Residue replacements in an antibody Fv against ApaG

The target is the Co2+/Mg2+ efflux protein ApaG from Gammaproteobacteria.

Target sequence: MRTDYPIEIKVVVDYLLEESEPRDNYYVFDYHVFIYNNSDKDIKLLSRQWVITDGNGHKKEVKGSGVVGEQPCIKKEDMFKYTSTANFSTPVGSIYGQYTMQVMETGELFDAPILPFRLAVPGVLH

Starting Fv, with heavy (HC) and light (LC) chains each numbered sequentially: VH: QVQLVQSGAEVVKPGASVKVSCKASGYKFSLREIHWVRQAPGQGLEWIGSIYAKIRNANYAQKFQGRATLTVDTSISTAYMELSRLRSDDTAVYYCTRDIVRMGNAFAVWGKGTTVTVSS VL: DIVMTQTPLSLSVTPGQPASISCKSSQSLVDDDGDSLLSWYLQKPGQSPQSLIYKASNRVSGVPDRFSGSGSGTDFTLKISRVEAEDVGVYYCGQQLQLPYTFGSGTKVEIK

Computed backbone of the complex, before any changes:
Amino acid sequence: MRTDYPIEIKVVVDYLLEESEPRDNYYVFDYHVFIYNNSDKDIKLLSRQWVITDGNGHKKEVKGSGVVGEQPCIKKEDMFKYTSTANFSTPVGSIYGQYTMQVMETGELFDAPILPFRLAVPGVLH
Amino acid sequence: QVQLVQSGAEVVKPGASVKVSCKASGYKFSLREIHWVRQAPGQGLEWIGSIYAKIRNANYAQKFQGRATLTVDTSISTAYMELSRLRSDDTAVYYCTRDIVRMGNAFAVWGKGTTVTVSS
Amino acid sequence: DIVMTQTPLSLSVTPGQPASISCKSSQSLVDDDGDSLLSWYLQKPGQSPQSLIYKASNRVSGVPDRFSGSGSGTDFTLKISRVEAEDVGVYYCGQQLQLPYTFGSGTKVEIK
């Protein structure tokens, strides 16, 4: 039985200057997640497990059912996209984790990793 | 300041389409959603959908899926809502509105509304 | 969809007296940060809605302190400690936790 599927996950991050208040150490980002199901199976996104780390190394774990209020079924050879928001008390942070997925036909569960991605105010590297 | 300026009132016949515009100013248009909410005469508020201008990702309430189309023209900071196959029960005031993240996505800025009347 | 149940549908209030409006959601409105994403809006006659309360209990800048919001999770209350003539209109609760965003049916407040 195959335990990994070709799920490709890409993230685009936008810093929201107008929502942020650097003088109060308040930095807001939108991140856009693109999930490509490159398999020959229909896949349902059931839940997410994330680790969020700020620029001081403070970590927070987040677990939740679905994304943006739904558990989407991502058809074979198709994609799903959504936008979510994160805020930090530092101008840099990172997120990584995984989605728990289900093969619709068989009910098999598997995890699709989200590799670490950085959220940073433009011009703030390191 | 953030402002949303909507197009003027429309009177249309059943079966036609209408396209309402919402010109935004005072913030970076490409980096936040515009939401559309309607209100039929004497009725409450009903969310139609939203669009994120930079990536042109639109979301719709189920009731409007297939009839409503949200688009943007980023060169003029303008969002559009088109509603097709109009019926008499689509008569309403149509609002564009912008949410504010620090306010928990509350709709803090509203257009003045565009009255759409569907009449034969 | 998250159903928002608002009571009462209307209030007729003697000037200077308190008013209280209830809003209940069909599921929790608590986000990952522990905030309840529940807003209160006032629509005065002939106007667009305006935001009064965000995150259940925070007043929007410029809103008089006679308005207060309370509650968390699924049960929320808007209180007006002393109703004034300018408070006339329809009050809506709305949730912005998940799509589709949904609103209560409204509470009409009028002066008797």
């Amino acid at each position: 039985m195959r335990t990994d599927y070709p799920i490709e996950i890409k993230v685009v991050v936008d810093y929201l200057l107008e929502e942020s208040e650097p003088r109060d150490n308040y930095y807001v980002f939108d991140y856009h997640v693109f999930i490509y199901n490159n398999s020959d199976k229909d896949i349902k996104l059931l839940s997410r497990q994330w680790v969020i780390t700020d620029g001081n190394g403070h970590k927070k774990e987040v677990k939740g059912s679905g994304v943006v209020g739904e558990q989407p079924c991502i058809k074979k050879e198709d994609m799903f996209k959504y936008t979510s928001t994160a805020n930090f008390s530092t101008p840099v942070g990172s997120i990584y984790g995984q989605y728990t997925m289900q093969v619709m036909e068989t009910g098999e569960l598997f995890d699709a990793p989200i590799l670490p991605f950085r959220l940073a105010v433009p011009g703030v590297l390191h | 300041q953030v402002q949303l300026v909507q197009s003027g009132a429309e009177v249309v016949k059943p079966g036609a389409s209408v396209k309402v515009s919402c010109k935004a100013s005072g913030y970076k248009f490409s980096l936040r959603e515009i939401h559309w909410v309607r209100q039929a005469p004497g009725q409450g508020l009903e969310w139609i959908g939203s669009i994120y201008a930079k990536i042109r990702n639109a979301n719709y309430a189920q009731k409007f899926q297939g009839r409503a189309t949200l688009t943007v023209d980023t060169s003029i900071s303008t969002a559009y809502m088109e509603l097709s196959r109009l019926r008499s029960d689509d008569t309403a005031v149509y609002y564009c509105t912008r949410d504010i993240v620090r306010m928990g996505n509350a709709f803090a800025v509203w257009g003045k509304g565009t009255t759409v009347t569907v009449s034969s | 969809d998250i159903v928002m149940t608002q009571t009462p549908l209307s209030l007729s209030v003697t000037p200077g007296q308190p008013a209280s409006i209830s809003c209940k959601s069909s599921q929790s409105l608590v986000d990952d940060d522990g905030d309840s994403l529940l807003s209160w809006y006032l629509q005065k006659p002939g106007q667009s809605p305006q935001s009064l309360i965000y995150k259940a209990s925070n007043r929007v800048s410029g809103v008089p302190d006679r308005f207060s919001g309370s509650g968390s999770g699924t049960d929320f209350t808007l209180k007006i400690s002393r109703v004034e003539a300018e408070d006339v209109g329809v009050y809506y609760c709305g949730q912005q936790l998940q799509l589709p965003y949904t609103f209560g049916s409204g509470t009409k407040v009028e002066i008797k």

All structures and outcomes here are computed predictions, not laboratory measurements.

1. HC K28S with HC K54T is predicted to be strongly deleterious. In the starting design, HC Lys28 in CDR-H1 makes a backbone hydrogen bond to target Glu18, and HC Lys54 in CDR-H2 forms a salt bridge with target Asp14. The variant cannot be docked reliably. Losing the charge pair is a plausible cause, though the replacements are not separated.

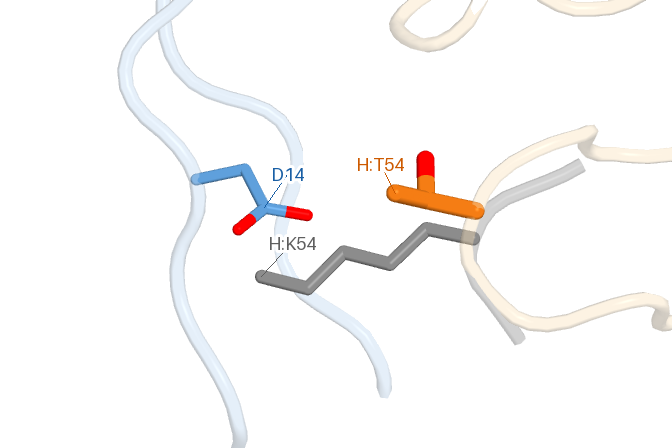
HC K54T overlaid on the earlier pose, with the old side chain gray, the new one orange and target Asp14 blue. Dashes in these pictures mark polar contacts in a single prediction; some don't hold up in repeat predictions, and the text doesn't count them.

2. HC L31W, HC R98P and LC Q98L together come out far behind in the prediction. The original residues respectively rest against target Asp14, pair with target Glu19 and touch target Gly69. No dependable pose emerges. Proline removes a charge and restricts the CDR-H3 backbone, but any of the three could be responsible.

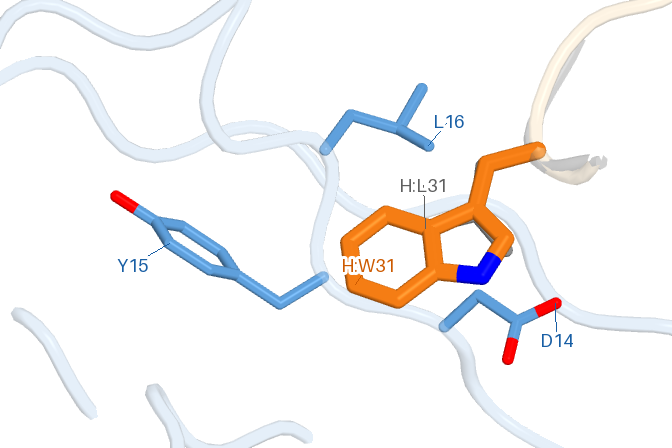
HC L31W overlaid on the earlier pose, beside target Asp14, Tyr15 and Leu16.

3. With HC Y52D, K54T and I100M, the modelled interaction gets much weaker. HC Tyr52 originally hydrogen-bonds to target Asp30 and lies against target His32 and Thr83, while HC Ile100 only grazes target Glu19. The new placement is uncertain, but adding an acid and removing a lysine probably suits this acidic surface poorly.

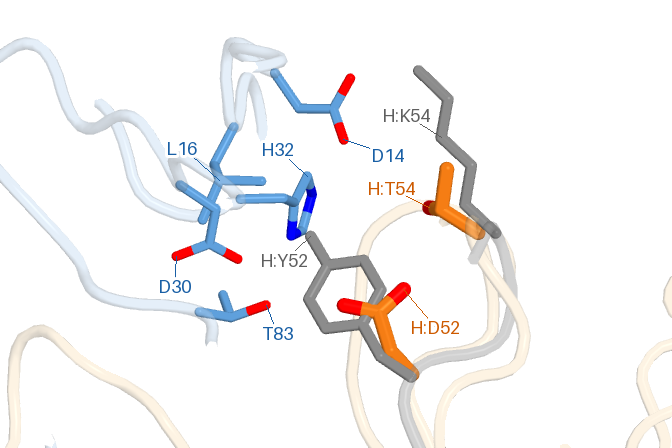
HC Y52D and K54T overlaid on the earlier pose, near target Asp14, Asp30, His32 and Thr83.

4. HC E33Q, K54R and R102K are predicted to boost binding, and all enter the working design. HC Arg54 keeps the bridge to target Asp14 and also reaches target His32. HC Lys102 stays against target Tyr26, exchanging a backbone hydrogen bond to target Glu19 for a salt bridge with target Glu21. HC position 33 has no stable contact either way, though shedding its negative charge may help. The gain comes despite HC Tyr52 releasing target Asp30 and His32.

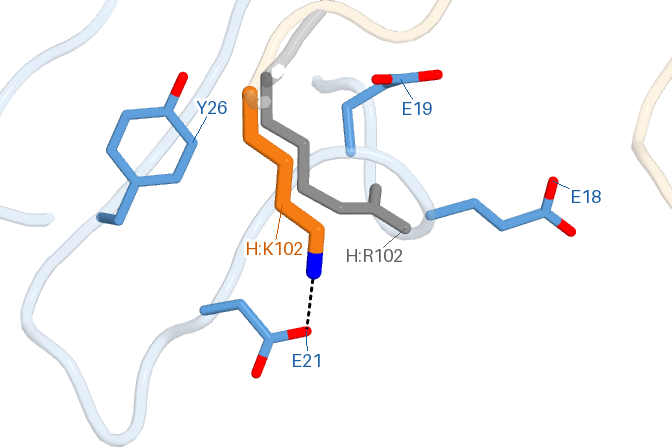
HC R102K with target Glu18, Glu19, Glu21 and Tyr26.

5. HC V101R plus LC L99V is expected to hurt badly. HC Val101 in CDR-H3 nestles against target Glu19, Val28 and Thr85. Arginine gives up target Val28 and pairs with target Asp30, which loses its bridge to HC Arg32, suggesting that the arginines compete. In CDR-L3, the shorter LC Val99 also loses leucine's contact with target Val68.

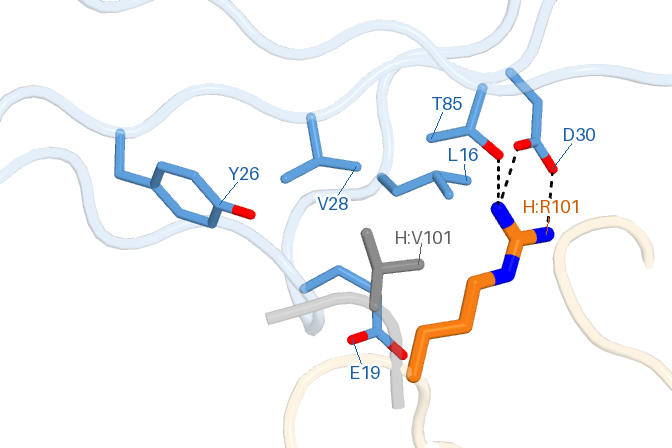
HC V101R with target Glu19, Val28, Asp30 and Thr85.

6. HC I55S is predicted to diminish binding. This CDR-H2 isoleucine fits against target His32, Phe34 and Lys81, with a backbone hydrogen bond to the lysine. Serine hydrogen-bonds to target His32 but loses the other partners, so a small polar group seems a poor substitute for hydrophobic bulk.

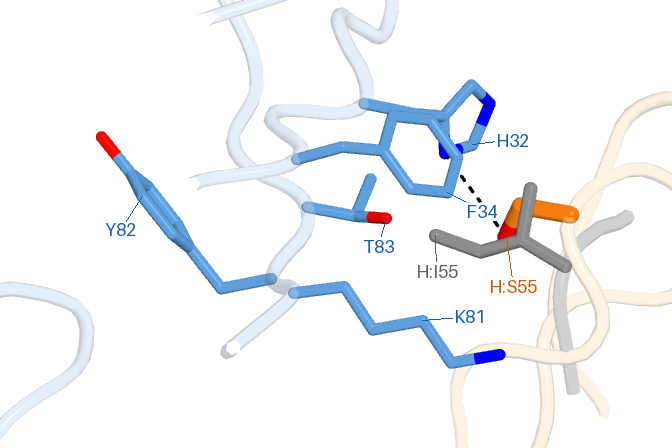
HC I55S with target His32, Phe34 and Lys81.

7. HC L31H is predicted to be neutral, and the working design keeps leucine. This CDR-H1 position trades contact with target Asp14 for target Leu16 and Glu18, hydrogen-bonding to the latter. The exchange appears roughly even.

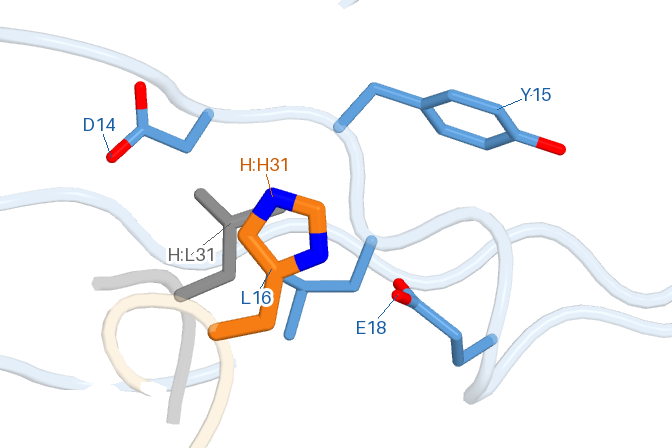
HC L31H with target Asp14, Leu16 and Glu18.

8. The variant with HC Y27S and R54S comes out behind in the prediction. HC Tyr27 only brushes target Glu18, whereas HC Arg54 engages target Asp14 and His32. Neither serine holds a stable contact, and the Fv docks differently. The missing salt bridge is the likelier cause, though it is not isolated.

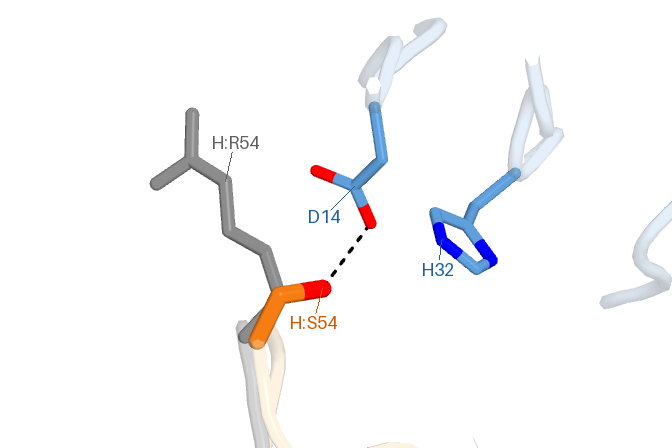
HC R54S near target Asp14 and His32, with the old binder overlaid on the new pose.

9. LC D32G is predicted to diminish binding sharply. The CDR-L1 aspartate leans on target Val62, while glycine makes no lasting contact. HC Arg54, Ile55 and Asn57 also lose contacts. Glycine may loosen the loop and shift the whole Fv, since the local loss alone hardly explains so large an effect.

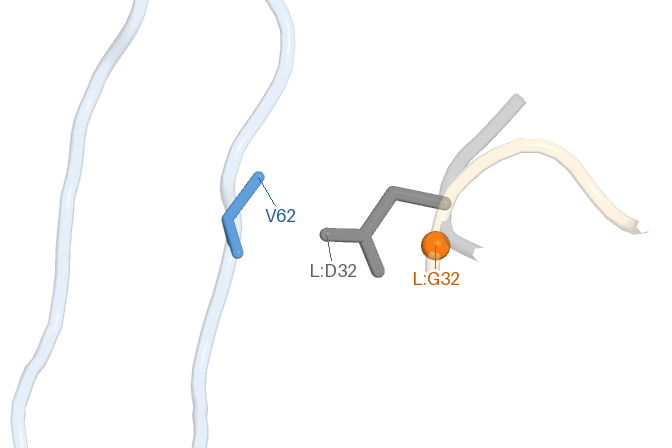
LC D32G with target Val62.

10. With HC L31P, R98L and D99E, the modelled interaction gets weaker. HC Pro31 still touches target Asp14, and HC position 99 remains at the fringe of target Glu19. HC Leu98, however, cannot reproduce arginine's salt bridge with that glutamate. This may explain the decline, along with contacts lost in CDR-H2.

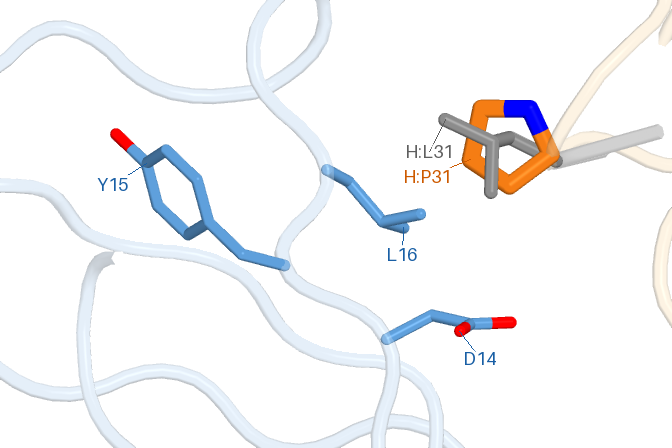
HC L31P with target Asp14, Tyr15 and Leu16.

11. HC F29Y is predicted to be beneficial and joins the working design. Phenylalanine has no stable target contact, and tyrosine merely skims target Glu18. Next door, however, HC Ser30 gains hydrogen bonds to that glutamate, and HC Arg32 meets target Leu16. The added hydroxyl seems to act indirectly by repositioning CDR-H1, outweighing losses such as the contact between HC Leu31 and target Asp14.

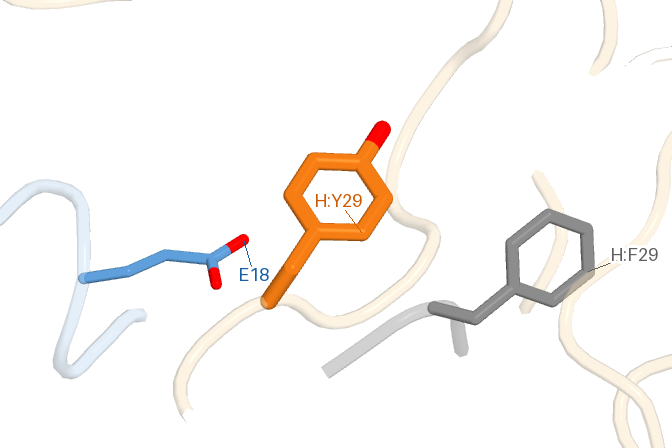
HC F29Y near target Glu18, with the old binder overlaid on the new pose.

12. HC S30A, I55L and I100T are expected to hurt considerably. HC Leu55 preserves isoleucine's contacts, and HC position 100 stays marginal. HC Ala30 lacks serine's hydroxyl and loses its hydrogen bonding to target Glu18, whose bridge to HC Arg98 also disappears. Releasing that glutamate is the most plausible explanation.

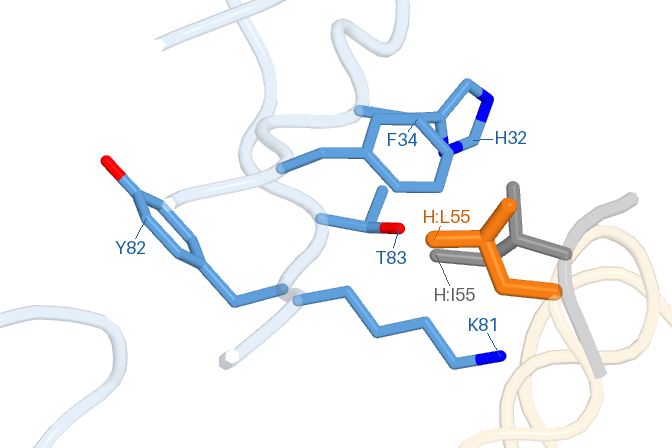
HC I55L with target His32, Phe34 and Lys81.

13. The combination of HC R56H, N57G and V101A is predicted to be deleterious. HC Gly57 loses asparagine's hydrogen bond to the backbone of target Lys81, and HC His56 gains only a glancing touch there. HC Ala101 keeps target Glu19 but no longer reaches target Val28 or Thr85. The smaller side chains probably leave gaps.

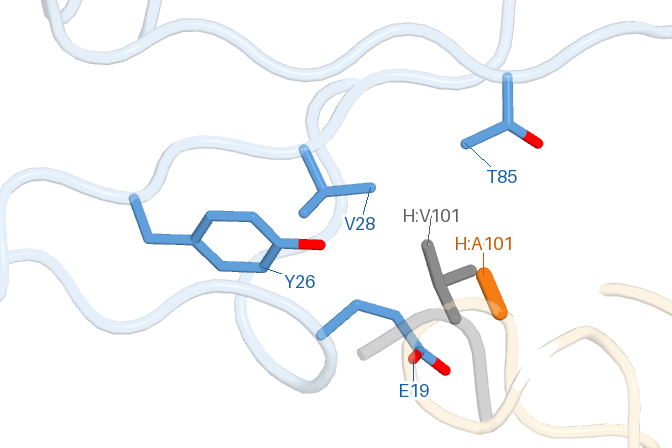
HC V101A with target Glu19, Val28 and Thr85.

14. HC R54T alone falls far behind in the prediction. Threonine hydrogen-bonds to target Asp14 but gives up the salt bridge and the contact with target His32, and hydrogen bonds elsewhere in CDR-H1 and CDR-H2 vanish. This suggests that the site needs a long, positive side chain, consistent with variants 1, 3 and 8.

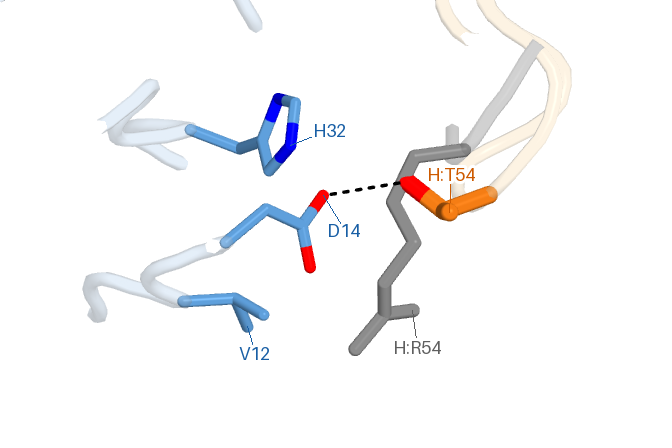
HC R54T with target Val12, Asp14 and His32.

15. With HC D99T and LC S36N, the modelled interaction gets stronger, and both pass into the working design. Before and after, HC position 99 scarcely reaches target Glu19 and LC position 36 has no stable contact. Elsewhere, HC Arg32 takes over the bridge to target Glu19 from HC Arg98, HC Lys102 pairs with target Asp24, and HC Asn57 shifts its hydrogen bond from target Lys81 to Thr83. Removing a negative charge near target acids may favor this rearrangement, but neither replacement is tested alone.

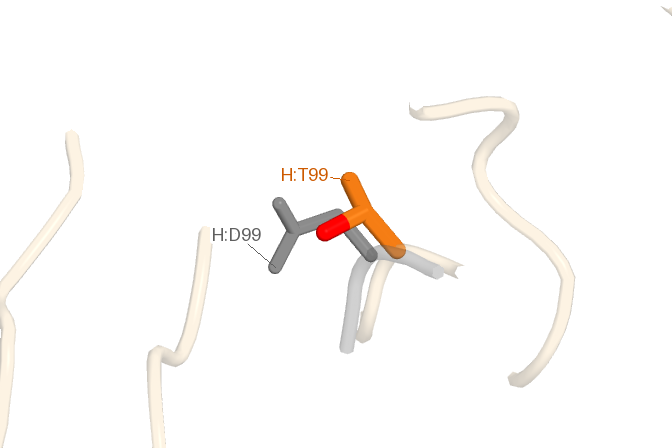
HC D99T, with no target residue near enough to be drawn.

16. HC S30H with HC N57W is predicted to diminish binding. HC position 30 switches its hydrogen bond from target Glu18 to Asp14. HC Trp57 spreads over target Lys81, Tyr82 and Thr83 but loses asparagine's hydrogen bond to the threonine. Although CDR-H1 gains some contacts, HC Arg32 loses its bridge to target Glu19 and HC Ile55 leaves target Phe34, so the larger rings may displace useful neighbors.

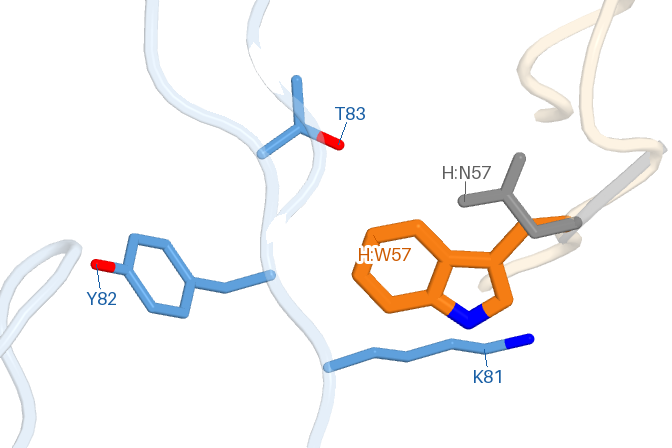
HC N57W near target Lys81, Tyr82 and Thr83, with the old binder overlaid on the new pose.

The best design overall is variant 15, carrying HC F29Y, E33Q, K54R, D99T and R102K with LC S36N. It comes out far ahead of the start in the prediction, and its interface is modelled with confidence.

Final sequence: VH: QVQLVQSGAEVVKPGASVKVSCKASGYKYSLRQIHWVRQAPGQGLEWIGSIYARIRNANYAQKFQGRATLTVDTSISTAYMELSRLRSDDTAVYYCTRTIVKMGNAFAVWGKGTTVTVSS VL: DIVMTQTPLSLSVTPGQPASISCKSSQSLVDDDGDNLLSWYLQKPGQSPQSLIYKASNRVSGVPDRFSGSGSGTDFTLKISRVEAEDVGVYYCGQQLQLPYTFGSGTKVEIK

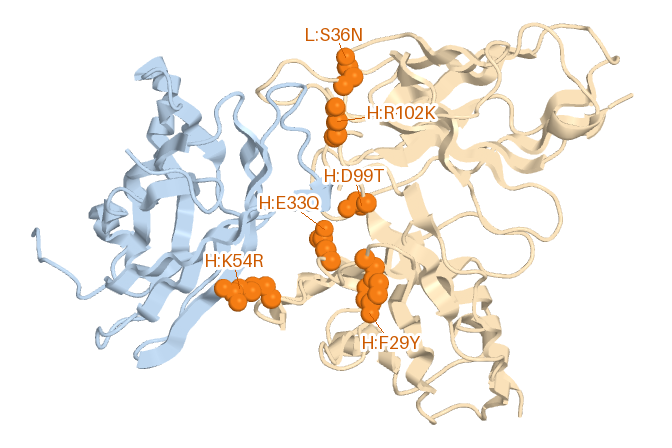
The whole final complex, with the target pale blue, the binder pale orange and side chains that differ from the start as orange spheres.

The predictions favor a binder that meets ApaG's acids with long, positive side chains. The clearest case is HC Arg54 at target Asp14. It is joined by HC Arg32 at target Glu19 and Asp30, HC Arg98 at target Glu18, and HC Lys102 at target Asp24. Among these charges, aliphatic side chains appear to fit best at HC 55, against target His32 and Phe34, and at HC 101, against target Val28 and Thr85. Compact polar residues, HC Ser30 and Asn57, supply hydrogen bonds to target Glu18 and Thr83, with tyrosine at HC 29 apparently supporting its loop.

The predictions also favor designs with fewer HC acids near the interface, but that does not extend to CDR-L1: LC Asp33 pairs with target Lys60, and glycine in place of LC Asp32 is costly. They argue against removing the charge at HC 54 or shrinking HC 55 to serine. Less certainly, because those replacements come in combinations, they disfavor neutralizing HC 98 or making HC 30, 57 and 101 either smaller or bulkier.